The target is a PqqD family protein from Actinomycetes, possibly a single domain of it.

Target sequence: MPLHRERGVDVTVNPDGWLVLRCGQTGEEHFYPPPFTVAWIALQRWGGNPHLATDEIAEMWQEDRSETFTAVEKWLDELRSAGLIRDDLS

Starting minibinder sequence: MIDEIFKGLEKFLKEQLGEENFKKIEPFLKALKKLIKDYFDVVKNNPPDSEEIRKKVKRMRESISGLIKLIAYLVKSLLQ

Backbone model:
Amino acid sequence: MPLHRERGVDVTVNPDGWLVLRCGQTGEEHFYPPPFTVAWIALQRWGGNPHLATDEIAEMWQEDRSETFTAVEKWLDELRSAGLIRDDLS
Amino acid sequence: MIDEIFKGLEKFLKEQLGEENFKKIEPFLKALKKLIKDYFDVVKNNPPDSEEIRKKVKRMRESISGLIKLIAYLVKSLLQ
Repeated sequence: MPLHRERGVDVTVNPDGWLVLRCGQTGEEHFYPPPFTVAWIALQRWGGNPHLATDEIAEMWQEDRSETFTAVEKWLDELRSAGLIRDDLS
Repeated sequence: MIDEIFKGLEKFLKEQLGEENFKKIEPFLKALKKLIKDYFDVVKNNPPDSEEIRKKVKRMRESISGLIKLIAYLVKSLLQ
């Protein structure tokens, strides 16, 4: 299912490559290292589809696709739990 | 030497991407240059005899690697 950032969540990439998601309601900031910035950008390019984003990332860096998907999904679960993203079905 | 390498890289990327697109990646490139310089300073000034120094060096390598991958991804995207 396509993933979207929640309403009021601001997304910034710092010059050092870190991804910052800020909840506009609380001002809470969540920081993720640059590999997650790539994952985030790839997700946006592929309309929130984690399988297609994973395929691009794994192919570009010649990394294991299954291992990459597991890491991406674990991270997306953390974002869901923090209220930073949503599925269209939720 | 690091400055000279980055001057050549910046000139090349400006030629390939154009000024407008180069501006989009320029902050990351400057951050990468600084991170690489800091890494070499740490390595030069600290033998890897302690766990603290080995962990610091490892974290810096990971940061450099991640930022390189991000820059390469962005460059590829801008060239398409």

The structures and outcomes described here all come from computed predictions, with no affinity actually measured.

Trial 1 puts phenylalanine in place of Leu67, in the binder's third helix, and predicted affinity decreases sharply from the starting baseline. Leucine rests against target Asp16, in a loop, whereas the variant cannot be placed reliably on the target. A rigid ring may not fit this space. Leu67 stays.

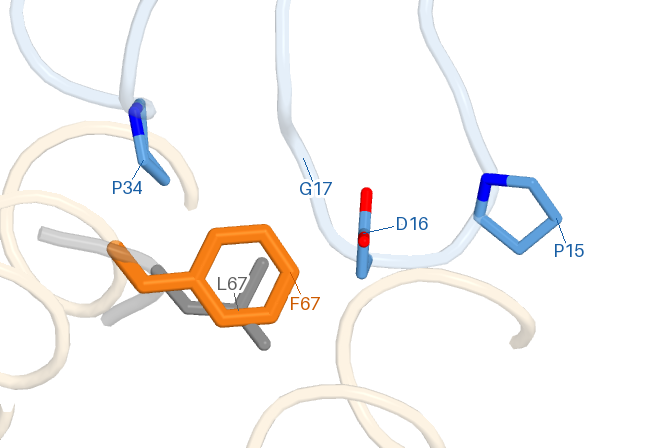
Phenylalanine in place of Leu67, with the old side chain gray, the new one orange, and target Pro15, Asp16, Gly17 and Pro34 blue. These views use one predicted model apiece and draw its polar contacts as dashes; the discussion ignores those that don't recur across predictions.

Trial 2, lysine in place of Arg54 in the third helix, leaves predicted affinity essentially unchanged. Neither side chain makes lasting contact with the target, and both are positively charged. The baseline stands.

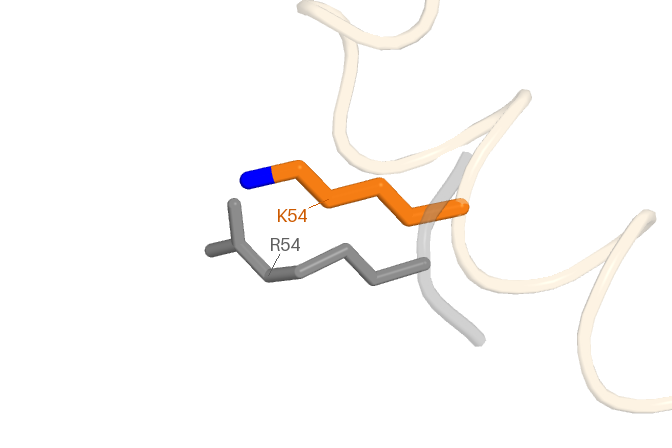
Lysine in place of Arg54, with no target residue near enough to draw.

Trial 3 combines glutamate in place of Lys69, lysine in place of Leu70 and arginine in place of Lys76, all in the third helix. Predicted affinity holds roughly level. In the baseline, Lys69 lies against target Trp61 and forms a salt bridge with target Glu63, Leu70 meets target Gly17, Thr37 and Val38, and Lys76 touches target Met60. None of the replacements keeps a steady contact, and the binder sits differently, so the tie does not show that the old contacts are dispensable in the original arrangement. The substitutions are dropped.

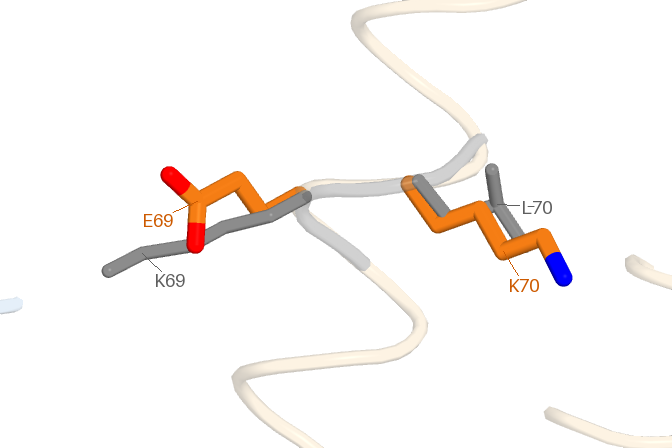
Lysine in place of Leu70 and glutamate in place of Lys69, with the old binder laid onto the new pose and no target residue near enough to draw.

With methionine in place of Tyr73 in trial 4, predicted affinity decreases. From the third helix, tyrosine contacts target Val38, Ile41, Ala42, Arg45, Glu56 and Met60, hydrogen bonding to the arginine and glutamate. The variant has no dependable placement. Methionine is hydrophobic but lacks the ring and hydroxyl that probably suit this partly nonpolar, partly charged site. Tyr73 is retained.

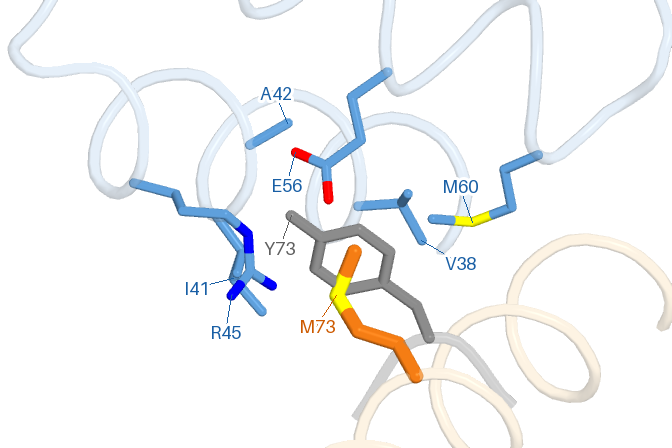
Methionine in place of Tyr73, among target Val38, Ile41, Ala42, Arg45, Glu56 and Met60.

Trial 5 introduces isoleucine in place of each of Pro27, Ala31 and Leu67, and brings a large decrease in predicted affinity. In the baseline's second helix, Pro27 grazes target Pro15, and Ala31 grazes target Pro15 and Asp16. Since Leu67 faces the same loop, the branched isoleucines may crowd it, but the variant's position is uncertain and no single substitution can be blamed. All are discarded.

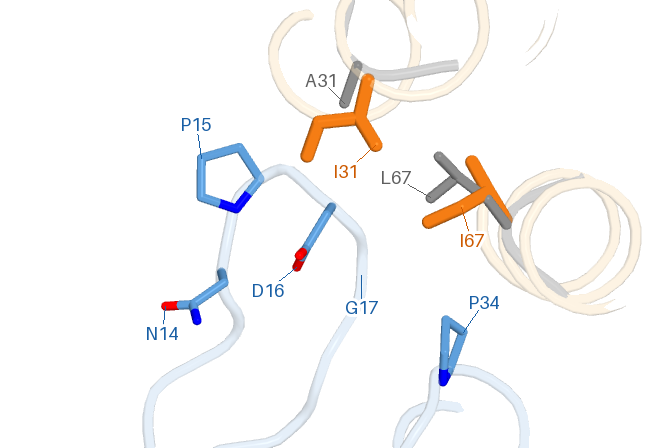
Isoleucine in place of Ala31 and Leu67, laid onto the earlier pose beside target Asn14 to Gly17 and Pro34.

In trial 6, arginine in place of Phe28 decreases predicted affinity greatly. The phenylalanine, in the second helix, covers target Val13, Pro15 and Gly17, while the variant yields no convincing complex. A long, charged side chain is probably a poor match for these uncharged residues. The baseline is kept.

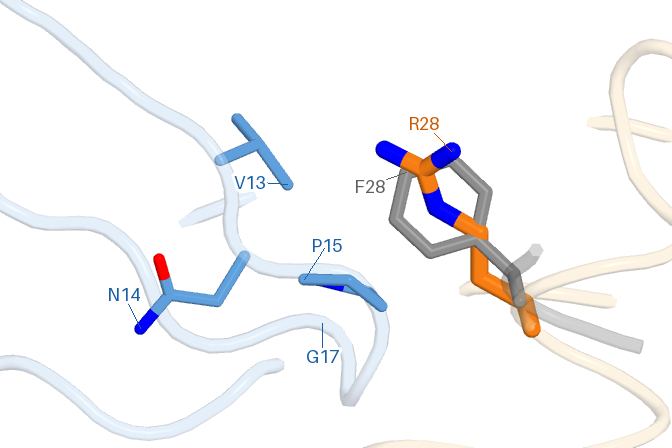
Arginine in place of Phe28, beside target Val13, Asn14, Pro15 and Gly17.

In trial 7, histidine in place of Phe28 increases predicted affinity greatly. Histidine gives up the packing against target Val13 and Gly17 but stays against target Pro15 and hydrogen bonds to the backbone of target Asn14 and Pro15. Binder Pro27 also settles onto that proline. A compact polar ring seems to suit the loop because it can pack and satisfy backbone groups at once, which the longer, more flexible arginine may not manage. This variant becomes the baseline.

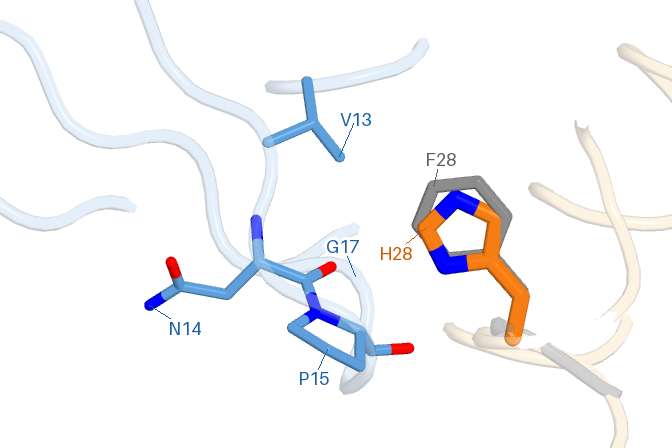
Histidine in place of Phe28, beside target Val13, Asn14, Pro15 and Gly17.

Trial 8 brings together glutamine in place of Leu35, methionine in place of Leu74 and valine in place of Lys76. Predicted affinity increases. In the second helix, Gln35 brushes target Asp16, where leucine had no stable contact. In the third, Met74 loses leucine's faint touch on target Ile41, Val76 keeps the contact with target Met60, and the unchanged Ser77 now meets target Arg45. Valine may be a better nonpolar partner for methionine than lysine is, but the contributions cannot be separated. All three are carried forward.

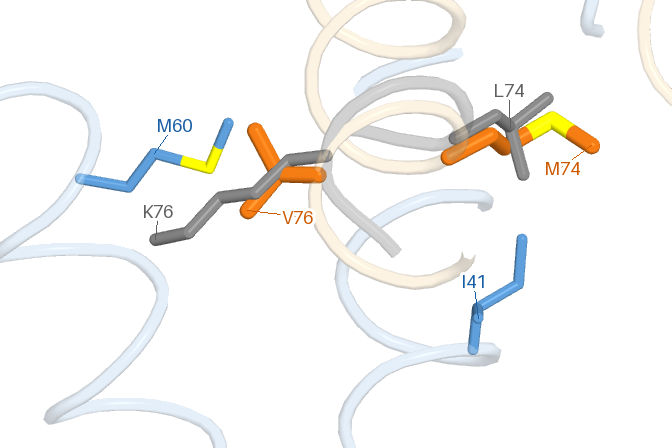
Valine in place of Lys76 and methionine in place of Leu74, with target Ile41 and Met60.

Trial 9 tests leucine in place of His28, valine in place of Gly66 and glutamate in place of Tyr73. Predicted affinity decreases steeply, and no reliable arrangement emerges. Leucine cannot make histidine's side-chain hydrogen bonds, valine adds bulk where the third helix skims target Pro34, and glutamate trades tyrosine's broad packing for a negative charge near target Glu56. Any of these could contribute, and none is kept.

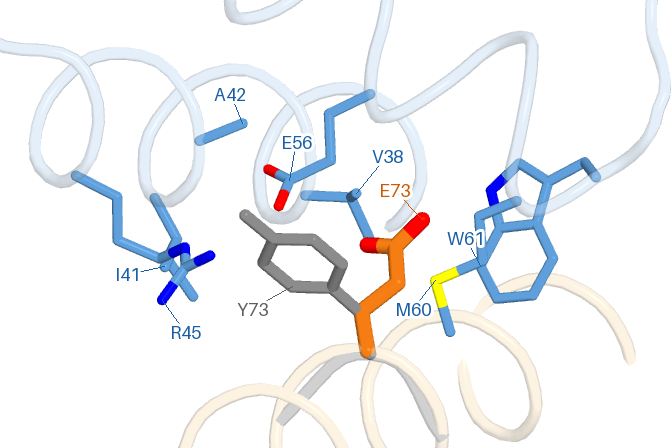
Glutamate in place of Tyr73, laid onto the earlier pose among target residues including Ile41, Arg45, Glu56 and Met60.

Histidine in place of Leu67, in trial 10, causes a large decrease in predicted affinity. The histidine keeps leucine's contact with target Asp16, adds target Gly17, and hydrogen bonds to the backbone of target Pro15 and Asp16. Binder Leu70 also gains target Pro34. However, binder His28 loses its hydrogen bond to the backbone of target Asn14. That loss, or the cost of fitting a ring here, may outweigh the added contacts. Leucine remains.

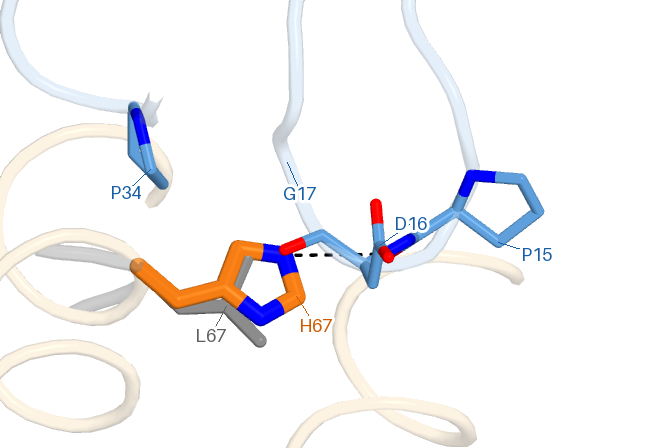
Histidine in place of Leu67, near target Pro15, Asp16, Gly17 and Pro34.

Trial 11 puts arginine in place of Gln35, and predicted affinity decreases. A glancing contact with target Asp16 becomes a salt bridge, and binder Ala31 also comes against that aspartate. These apparently favorable contacts do not explain the result. The baseline keeps Gln35.

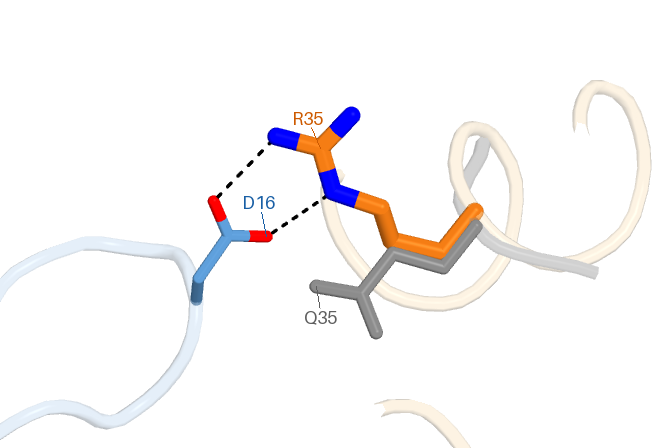
Arginine in place of Gln35, with target Asp16.

With isoleucine in place of Ser77 in trial 12, predicted affinity increases. Both side chains, near the end of the third helix, lie against target Arg45. Arginine has a hydrocarbon stretch below its charged tip, and isoleucine probably offers it more nonpolar surface than serine does. Ile77 joins the baseline.

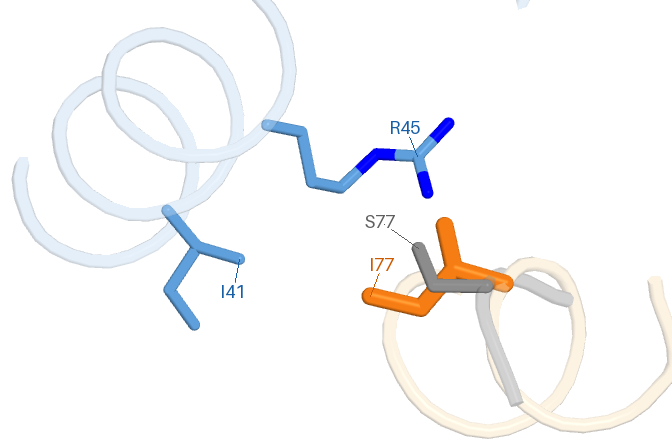
Isoleucine in place of Ser77, beside target Ile41 and Arg45.

Trial 13, phenylalanine in place of Val76, makes little difference to predicted affinity. Either residue contacts target Met60, and binder Lys69 forms a salt bridge with target Glu63 in the variant. The larger side chain and the charge pair bring no net advantage, so Val76 stays.

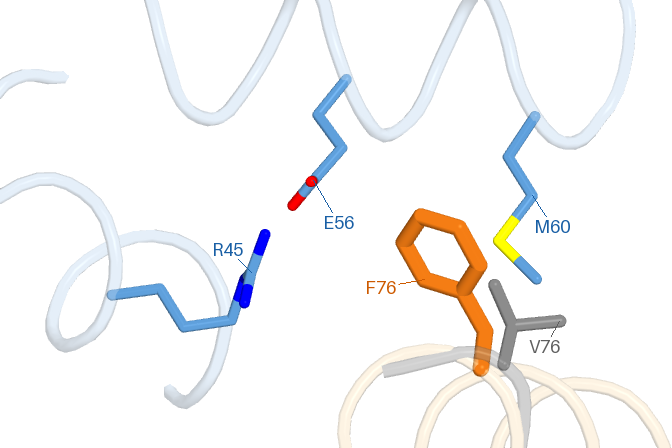
Phenylalanine in place of Val76, near target Arg45, Glu56 and Met60.

Trial 14 sets tyrosine in place of Leu67, and predicted affinity decreases sharply. Leucine's contact with target Asp16 gives way to a poorly defined complex. Phenylalanine, histidine and tyrosine differ in polarity yet all fare badly here, which suggests that ring shape is the difficulty. The substitution is rejected.

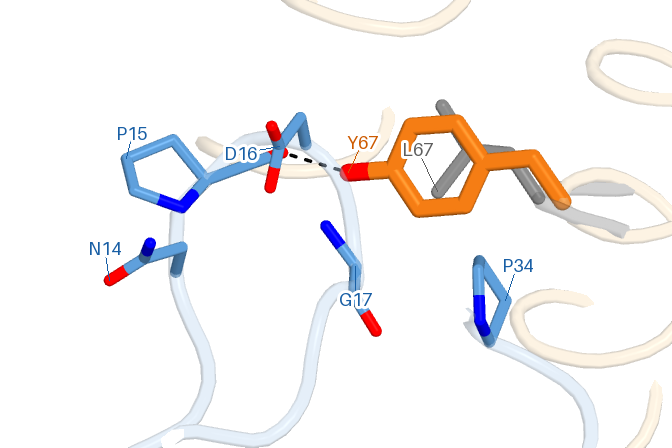
Tyrosine in place of Leu67, beside target Asn14 to Gly17 and Pro34.

With valine in place of Ala31 in trial 15, predicted affinity stays about the same. Alanine touches target Pro15, and valine reaches target Asp16 as well, but the extra contact appears to be worth little. Ala31 is retained.

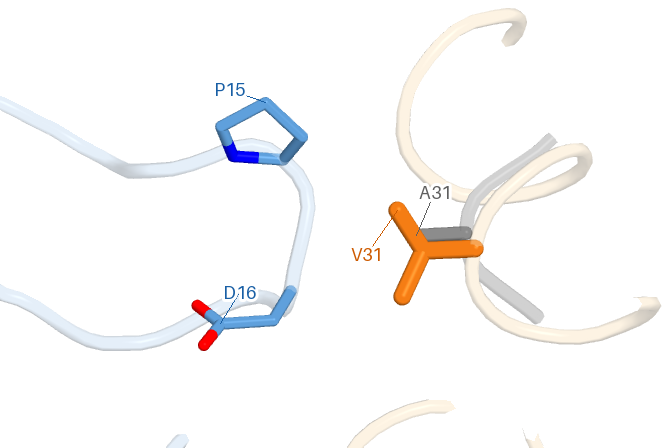
Valine in place of Ala31, with target Pro15 and Asp16.

Trial 16 combines methionine in place of Leu67, arginine in place of Leu70 and glutamate in place of Tyr73. The decrease in predicted affinity is large. The original residues span the target from Asp16 through Thr37 and Val38 to Met60. In the variant the binder lies differently, and none of the three maintains a contact. Two new charges on a largely nonpolar face are a plausible cause, though no substitution is isolated. The baseline stands.

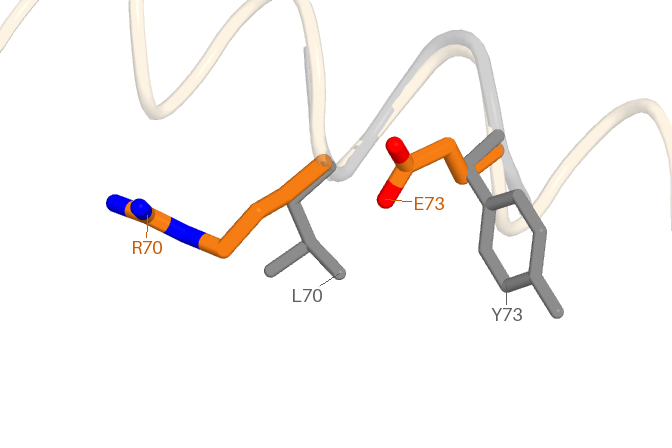
Glutamate in place of Tyr73 and arginine in place of Leu70, with the old binder laid onto the new pose and no target residue near enough to draw.

Trial 17 puts tyrosine in place of Ala31, with no appreciable change in predicted affinity. Like valine, tyrosine adds target Asp16 to alanine's contact with target Pro15. Tolerance of such different sizes suggests a position at the open edge of the interface. Alanine stays.

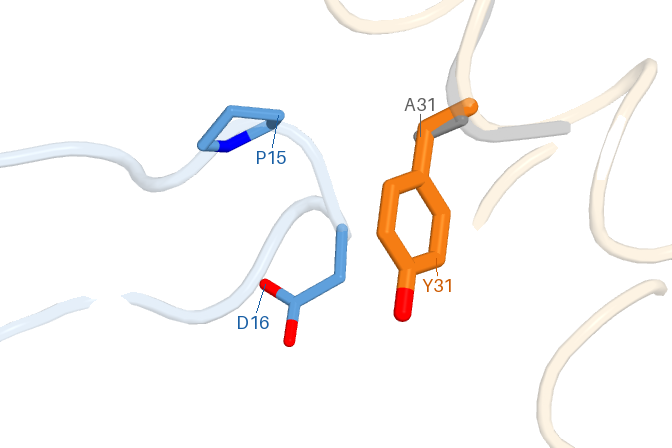
Tyrosine in place of Ala31, with target Pro15 and Asp16.

The best design overall comes from trial 12 and carries His28, Gln35, Met74, Val76 and Ile77. Its interface is modelled with confidence, and its predicted affinity is far above that of the start.

Final sequence: MIDEIFKGLEKFLKEQLGEENFKKIEPHLKALKKQIKDYFDVVKNNPPDSEEIRKKVKRMRESISGLIKLIAYMVVILLQ

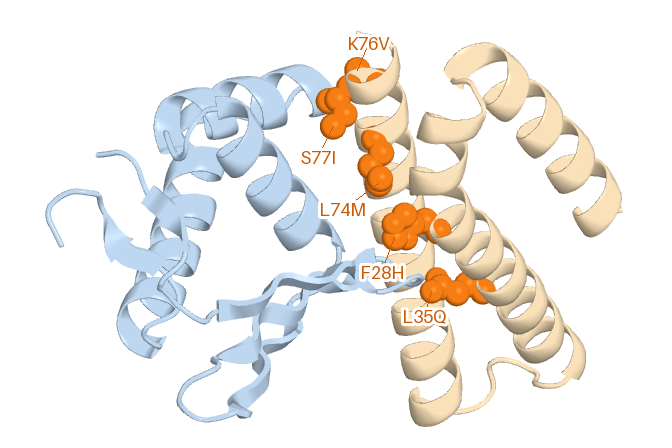
The whole final complex, with the target pale blue, the binder pale orange and the side chains that differ from the start as orange spheres.

The predictions favor a binder that engages both the target's loop around Pro15 and Asp16 and its helical surface. At the loop, they favor histidine at binder position 28, for packing and backbone hydrogen bonds, and leucine at 67. Against the helices, they favor tyrosine at binder position 73, which covers nonpolar residues while hydrogen bonding to target Arg45 and Glu56, and isoleucine over serine at 77. Binder Lys69 and Leu70 also lie in this interface, though neither is tested alone. Valine and phenylalanine serve about equally at binder position 76, and position 31 accepts small or large side chains.

The binder substitutions to avoid, on these predictions, are rings at 67, arginine at 28 or 35, and removal of the tyrosine at 73. An added hydrogen bond or salt bridge to target Asp16 is not by itself enough to increase predicted affinity.